# Side-chain chemistry of a minibinder against a phosphopantetheine-binding protein

The site on this actinomycete phosphopantetheine-binding protein mixes exposed leucine, methionine and phenylalanine with glutamate and arginine. A binder must cover the nonpolar surface without stranding the charges beside it. All structures and binding outcomes here are in silico predictions, not measurements.

Target sequence: MAEDTRAVVGQFVRGKMPKVELGDDQDFFELGFVNSLFAMELVMFVENRFGLRVPNDELRRENFRSVSAISDLVDRLSPAREPVPQEATA

Starting binder, 80 residues: SITVKELLKGASLDTPFRAFVLFLSFLPVEPPKSVKSHEELIRRIEDVLAKAKGLNEEQKKTRDNLVSLRDHVKEIVANN

Co-folded model of the target and the binder:
Amino acid sequence: MAEDTRAVVGQFVRGKMPKVELGDDQDFFELGFVNSLFAMELVMFVENRFGLRVPNDELRRENFRSVSAISDLVDRLSPAREPVPQEATA
Amino acid sequence: SITVKELLKGASLDTPFRAFVLFLSFLPVEPPKSVKSHEELIRRIEDVLAKAKGLNEEQKKTRDNLVSLRDHVKEIVANN
């Protein structure tokens, strides 16, 4: 079964902030728990986990500020995987 | 899973540069298109830090993260 992008991203981010009850739309940069190591890990995670390359002009706060924003970015950058409900094969 | 510390051992320029670009998106500063060396990345981070005035609370946190990023890049240089 294909994993839900939001769930995968949420699990990763929340795992790095175990003392924070983080909602999917909550801006975790404003919360102050993002450090430079986490930022590097976050970009690397997105690219490696989803097999994509984030263009430098997409490395922006509005794309990385929350679990939902990252999930939307991943969906936009995944051109071969458009959301078609319940189709397991092409 | 590969940790950031493991990536930094490879003397990679890409990972810290991309974090720099992301942090600059929180500031009124246009990112450079690229950097050619870790030393250039350090200089560009320090230039941003020197010009950082009148920062709001989110931008102050970004400044602190840029200091930390600079320090990580300096460790890469020191270990190479």

Binder helix 1 lies against target L37, M40, E41 and M44. Helix 2 runs from target E47 and R53 past L59 to F29, and helix 4 adds mostly polar contacts. Mutations are always in the binder, and each mutant is compared with the parent sequence, the best design so far.

## R18L and S25Y

As a result of R18L and S25Y, much predicted affinity is lost. In helix 2, R18 forms a salt bridge with target E47 and hydrogen bonds to N56 and the V54 backbone, none of which leucine can supply. Tyrosine may also crowd the spot where S25 bonds to the target R61 backbone. The mutant has no reliable pose in which to check either idea.

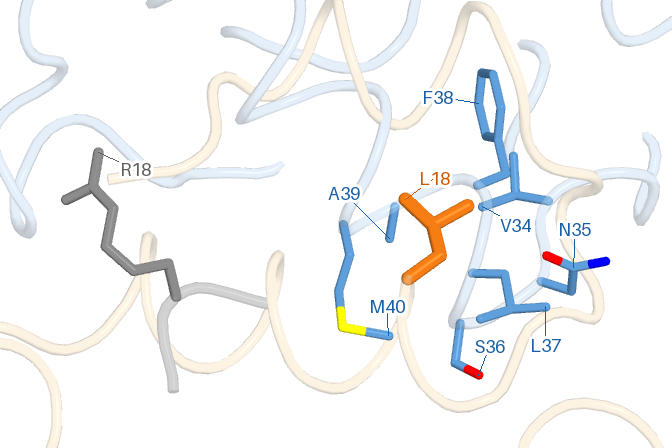
R18L overlaid on the parent pose, with target V34 through M40; close-ups show old side chains in gray, new ones in orange and target residues in blue. The close-ups each come from a single predicted structure, whose polar contacts are dashed; the text follows the consensus of the predictions, so the two can differ.

## I2R and D14E

The model indicates that I2R and D14E greatly strengthen the interface. In helix 2, E14 keeps the salt bridge to target R53 with a longer side chain, while loop residue 2 only grazes the target before and after. The pose shifts: binder L7 gains target L37, M40 and E41, as binder V4 and T15 lose contacts. The extra reach may permit this seating, but neither mutation is isolated. Both enter the parent sequence.

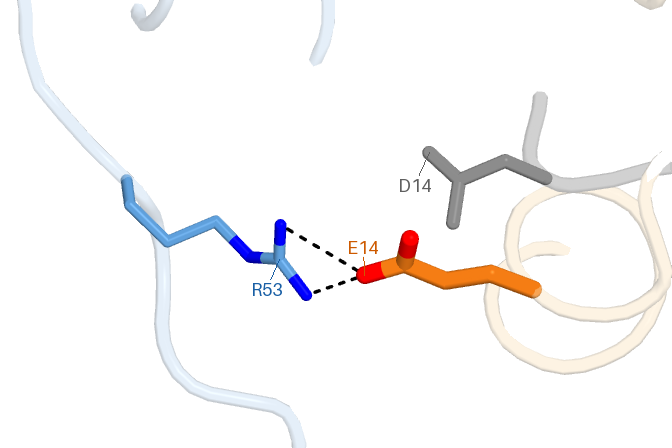
D14E with target R53.

## R18G and F26T

Following R18G and F26T, predicted binding is sharply reduced, and no dependable pose emerges. Glycine removes the polar network of R18 and tends to destabilize helices. Further along helix 2, threonine is probably too small to replace the ring lying against target F29, S36, A39 and R61.

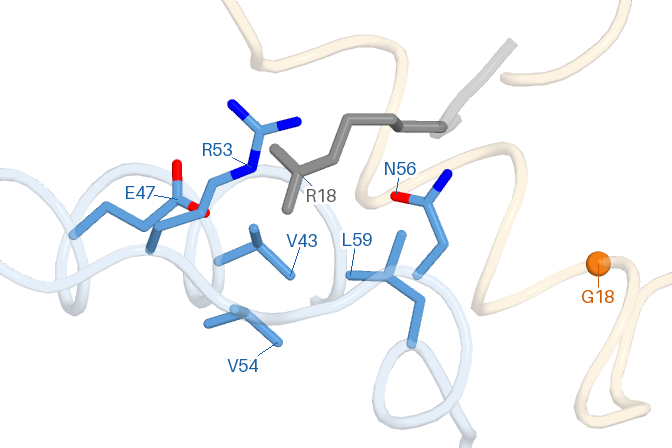
R18G overlaid on the parent pose, with target E47, R53, V54 and N56.

## L8F and K9G

L8F and K9G, evaluated together, hurt predicted binding badly. In helix 1, F8 extends the contact of L8 from target M40 to E41 and M44, but binder L7 loses M40. Loop residue 9 makes no lasting contact in either form. The ring may displace its neighbor, or glycine may loosen the end of the helix.

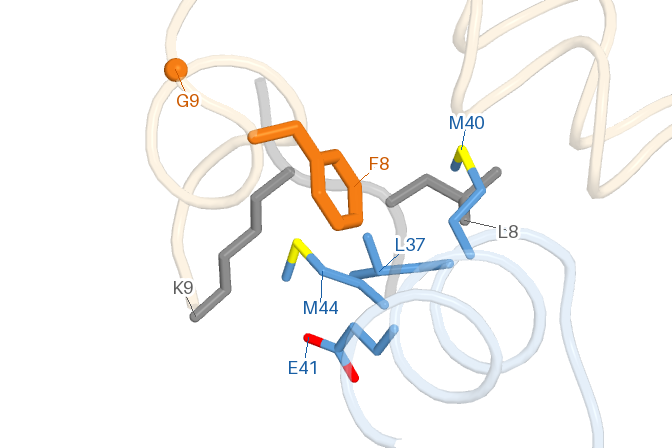
L8F and K9G, with the old binder overlaid on the new pose, beside target L37, M40, E41 and M44.

## R18T and L22I

With R18T and L22I, predicted affinity falls steeply and the pose is uncertain. Threonine lacks the length and charge to pair with target E47. L22 sits in helix 2 among target A39, M40, L59 and R60; isoleucine preserves its nonpolar character, so losing the arginine is the likelier cause.

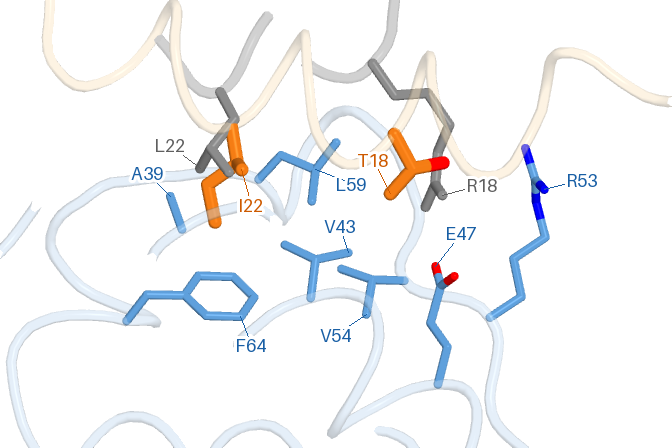
L22I and R18T with target A39, V43, E47, R53 and L59.

## E14R and F26V

In the model, E14R and F26V greatly weaken the interface. R14 finds a salt bridge with target E47, but places a positive charge near target R53, the former partner of E14. V26 retains target F29 and R61 while losing S36 and A39. Repulsion and reduced coverage could both contribute.

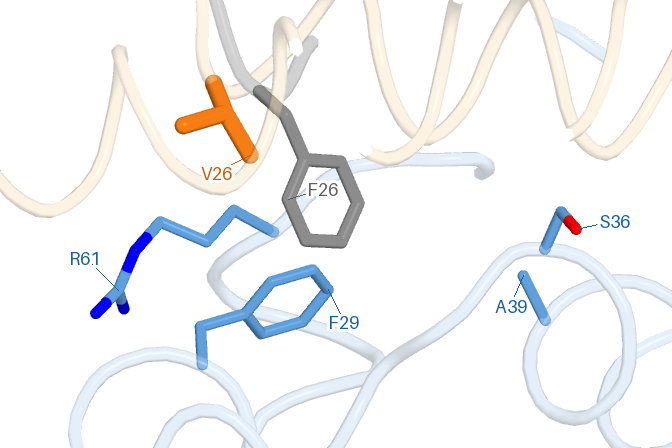
F26V with target F29, S36, A39 and R61.

## R2E and L7F

Following R2E and L7F, computed binding is much reduced. E2 loses the marginal contact of R2 with target L37. F7 keeps target M40, E41 and M44 but also loses L37, and binder L22 leaves A39 and M40. A rigid ring may fit this surface less well than leucine, although the charge reversal could matter too.

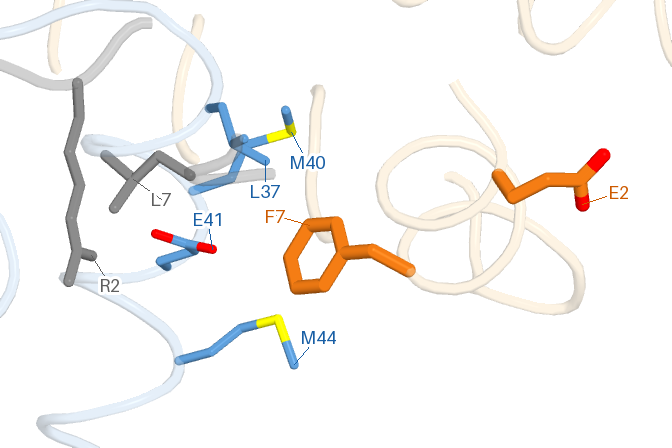
L7F and R2E, with the old binder overlaid on the new pose, beside target L37, M40, E41 and M44.

## L8M and L22V

Evaluated together, L8M and L22V neither help nor hurt predicted binding appreciably. M8 only brushes target M40, which L8 contacts more fully. V22 gives up target R60 but keeps A39, M40 and L59, suggesting that a smaller, branched aliphatic side chain suffices there. The parent sequence is retained.

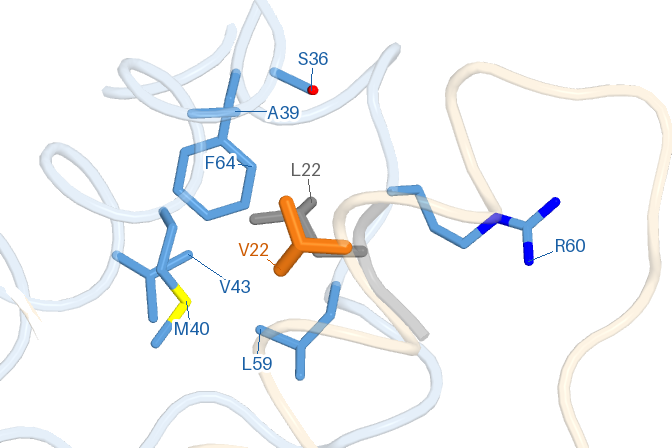
L22V with target A39, M40, L59 and R60.

## V4F and E30Q

As a result of V4F and E30Q, predicted affinity drops heavily. In helix 1, V4 grazes target L37, whereas F4 rests against L37 and M40, both of which binder L7 loses. As with F8, the ring may compete with L7 for the same surface. Binder loop residue 30 has no persistent contact before or after.

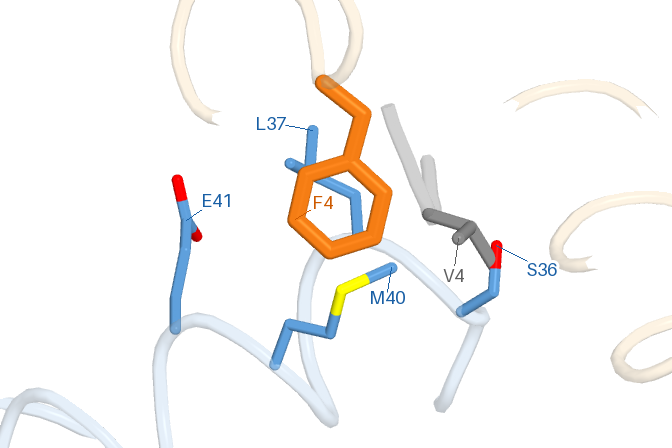
V4F, with the old binder overlaid on the new pose, beside target S36, L37, M40 and E41.

## R2Q and E14A

The model finds that R2Q and E14A weaken the interface severely. Neither new residue holds a target contact. R2 has little to lose, but removing E14 abolishes the salt bridge to target R53. That is the more plausible cause, since the acid may offset repulsion between target R53 and binder R18.

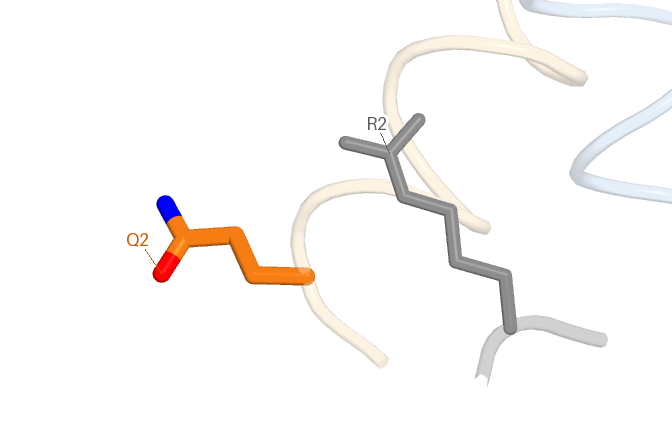
R2Q, with the old binder overlaid on the new pose and no target residue close enough to draw.

## R18Q and F26Q

Following R18Q and F26Q, predicted binding is reduced, though less drastically than in the earlier R18 mutants. In a shifted pose, Q18 hydrogen-bonds to target E47 and touches V43 and L59, but loses the bonds to V54 and N56. Q26 keeps target F29 and hydrogen-bonds to target R61, losing S36 and A39. Glutamine appears to be a partial substitute at these positions.

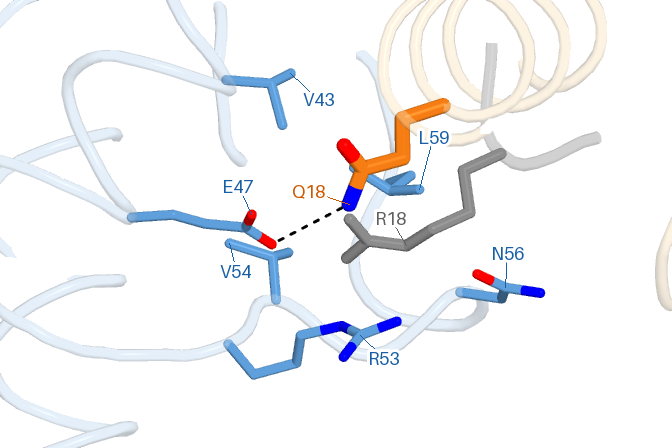
R18Q with target V43, E47, V54, N56 and L59.

## E14R and L22N

The pair E14R and L22N hurts predicted binding severely, leaving no trustworthy pose. Arginine again replaces the acidic partner of target R53. Asparagine puts a polar amide where leucine meets target A39, M40 and L59, probably a costly place to bury it.

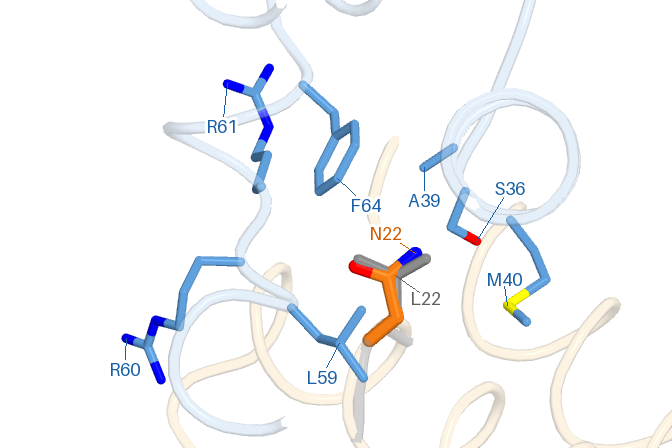
L22N overlaid on the parent pose, with target A39, M40, L59 and R60.

## V4L and L7A

As a result of V4L and L7A, a great deal of predicted affinity is lost. The pose shifts, neither new residue maintains a contact, and binder L8 leaves target M40. Alanine seems too short to span target L37, M40, E41 and M44 as L7 does, and the larger residue 4 does not compensate.

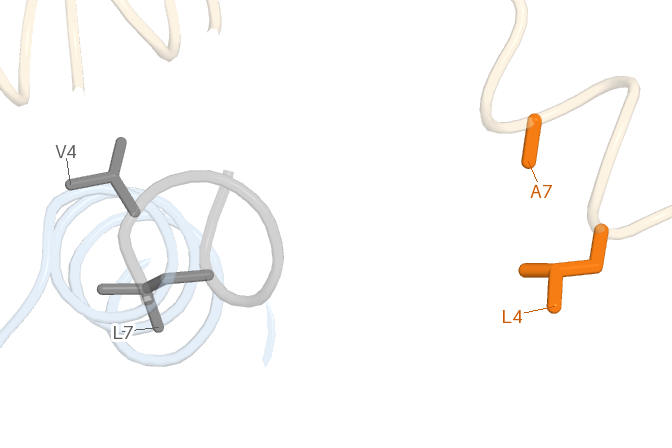
L7A and V4L, with the old binder overlaid on the new pose and no target residue close enough to draw.

## R18E and V21N

According to the model, R18E and V21N greatly weaken the interface. E18 pairs with target R53, but brings like charge near target E47 and loses the hydrogen bonds to V54 and N56. The new salt bridge apparently does not make up for that network. One helical turn away, polar N21 only skims target L59, which V21 lies against.

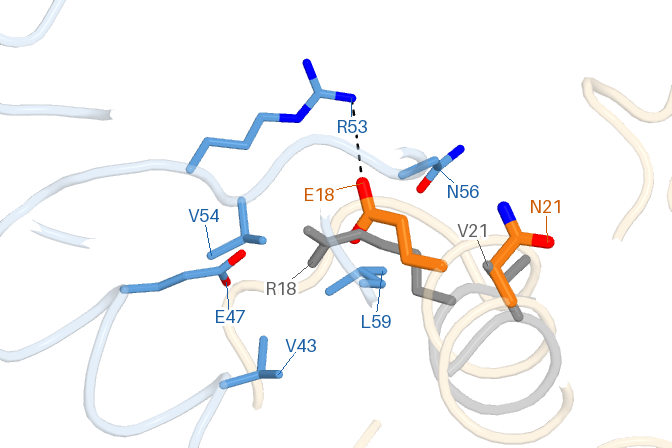
R18E and V21N with target E47, R53, V54, N56 and L59.

## L7A and F23Q

Following L7A and F23Q, predicted binding is strongly reduced. A7 retains only target M44. In helix 2, F23 covers target S36 and L37, whereas Q23 makes glancing contact with S36 and A39. The pose shifts and binder V4 moves onto target L37 and E41, which seemingly cannot replace the lost nonpolar coverage.

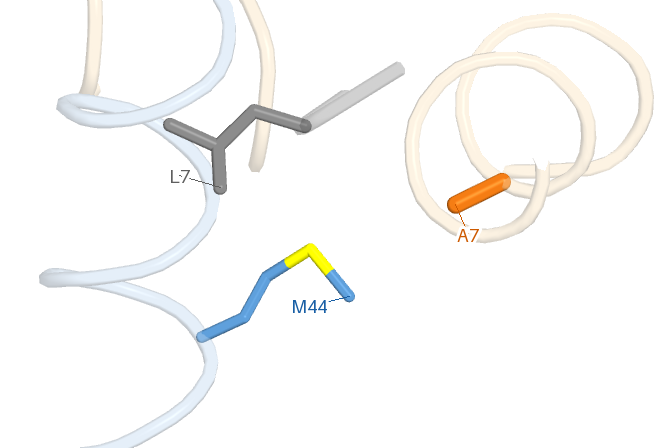
L7A, with the old binder overlaid on the new pose, beside target M44.

## A19W and K61T

A19W and K61T, when evaluated, hurt predicted binding. In helix 2, W19 extends the contact of A19 from target M40 to V43 and M44, but binder V21 loses target L59 and binder F23 loses target L37, as though the indole props the helix away. In helix 4, T61 keeps target N35 but lacks the lysine's hydrogen bond to the G32 backbone.

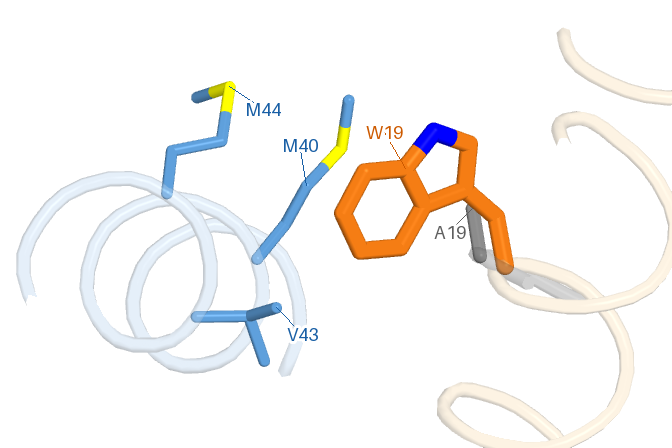
A19W with target M40, V43 and M44.

## P16L and S68K

As a result of P16L and S68K, predicted affinity is gained. Neither position, in helices 2 and 4 respectively, holds a target contact before or after. Binder V4 gains target L37 while binder L8 loses M40, which hardly explains the result. Both new residues generally favor helices, so an effect on the binder's fold is possible. Both enter the parent sequence.

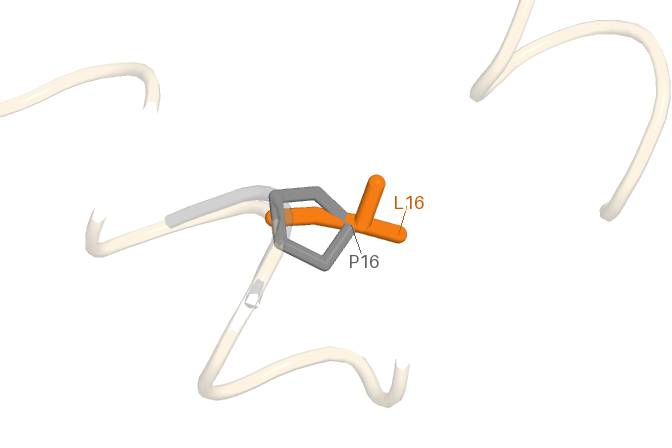
P16L, with no target residue close enough to draw.

## R2L and K61R

The model suggests that R2L and K61R leave the interface about as strong as before. L2 trades a faint contact with target L37 for one with E41, and binder R61 rests against target N35 as the lysine does. Arginine therefore seems dispensable at position 2. The parent sequence is retained.

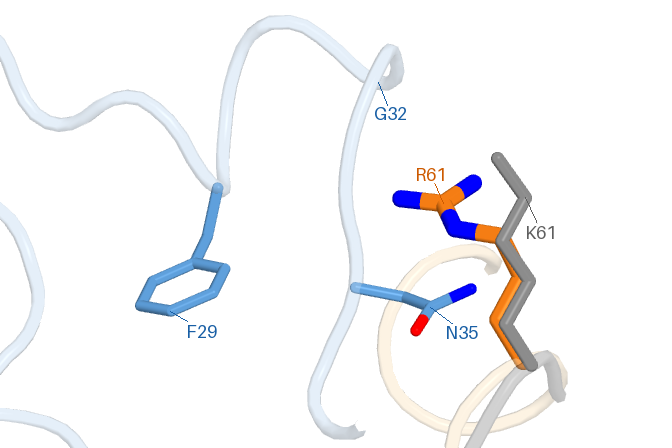
Binder K61R with target F29, G32 and N35.

## What the predictions favor

The best design carries I2R, D14E, P16L and S68K. Its interface is confidently modelled, and its predicted binding is much better than at the start.

Final binder: SRTVKELLKGASLETLFRAFVLFLSFLPVEPPKSVKSHEELIRRIEDVLAKAKGLNEEQKKTRDNLVKLRDHVKEIVANN

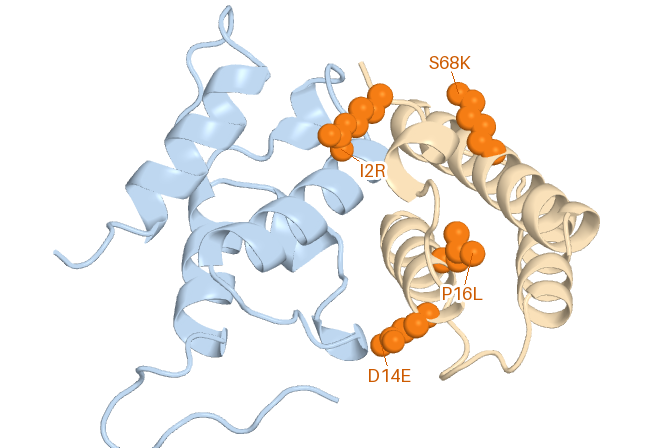
The final complex, with the target in pale blue, the binder in pale orange and side chains that differ from the start as orange spheres.

Because every mutant has paired changes, preferences at single positions remain inferences. At the charged end of the site, the predictions favor binder R18, which links target E47, V54 and N56, alongside E14 to pair with target R53. Every mutant that removes either charge fares worse.

Across the nonpolar surface, they favor leucine at binder position 7 against target L37, M40 and M44, a small residue at 19, valine at 21, and leucine or valine at 22. Phenylalanines at 23 and 26 cover target L37 and F29, respectively. Helix 4 adds polar contacts to target N35, S36 and R61, and binder position 61 accepts lysine or arginine.

The predictions disfavor aromatic bulk at binder positions 4, 7, 8 and 19, even where it adds contacts, along with alanine at 7 and polar replacements at 21, 22, 23 and 26.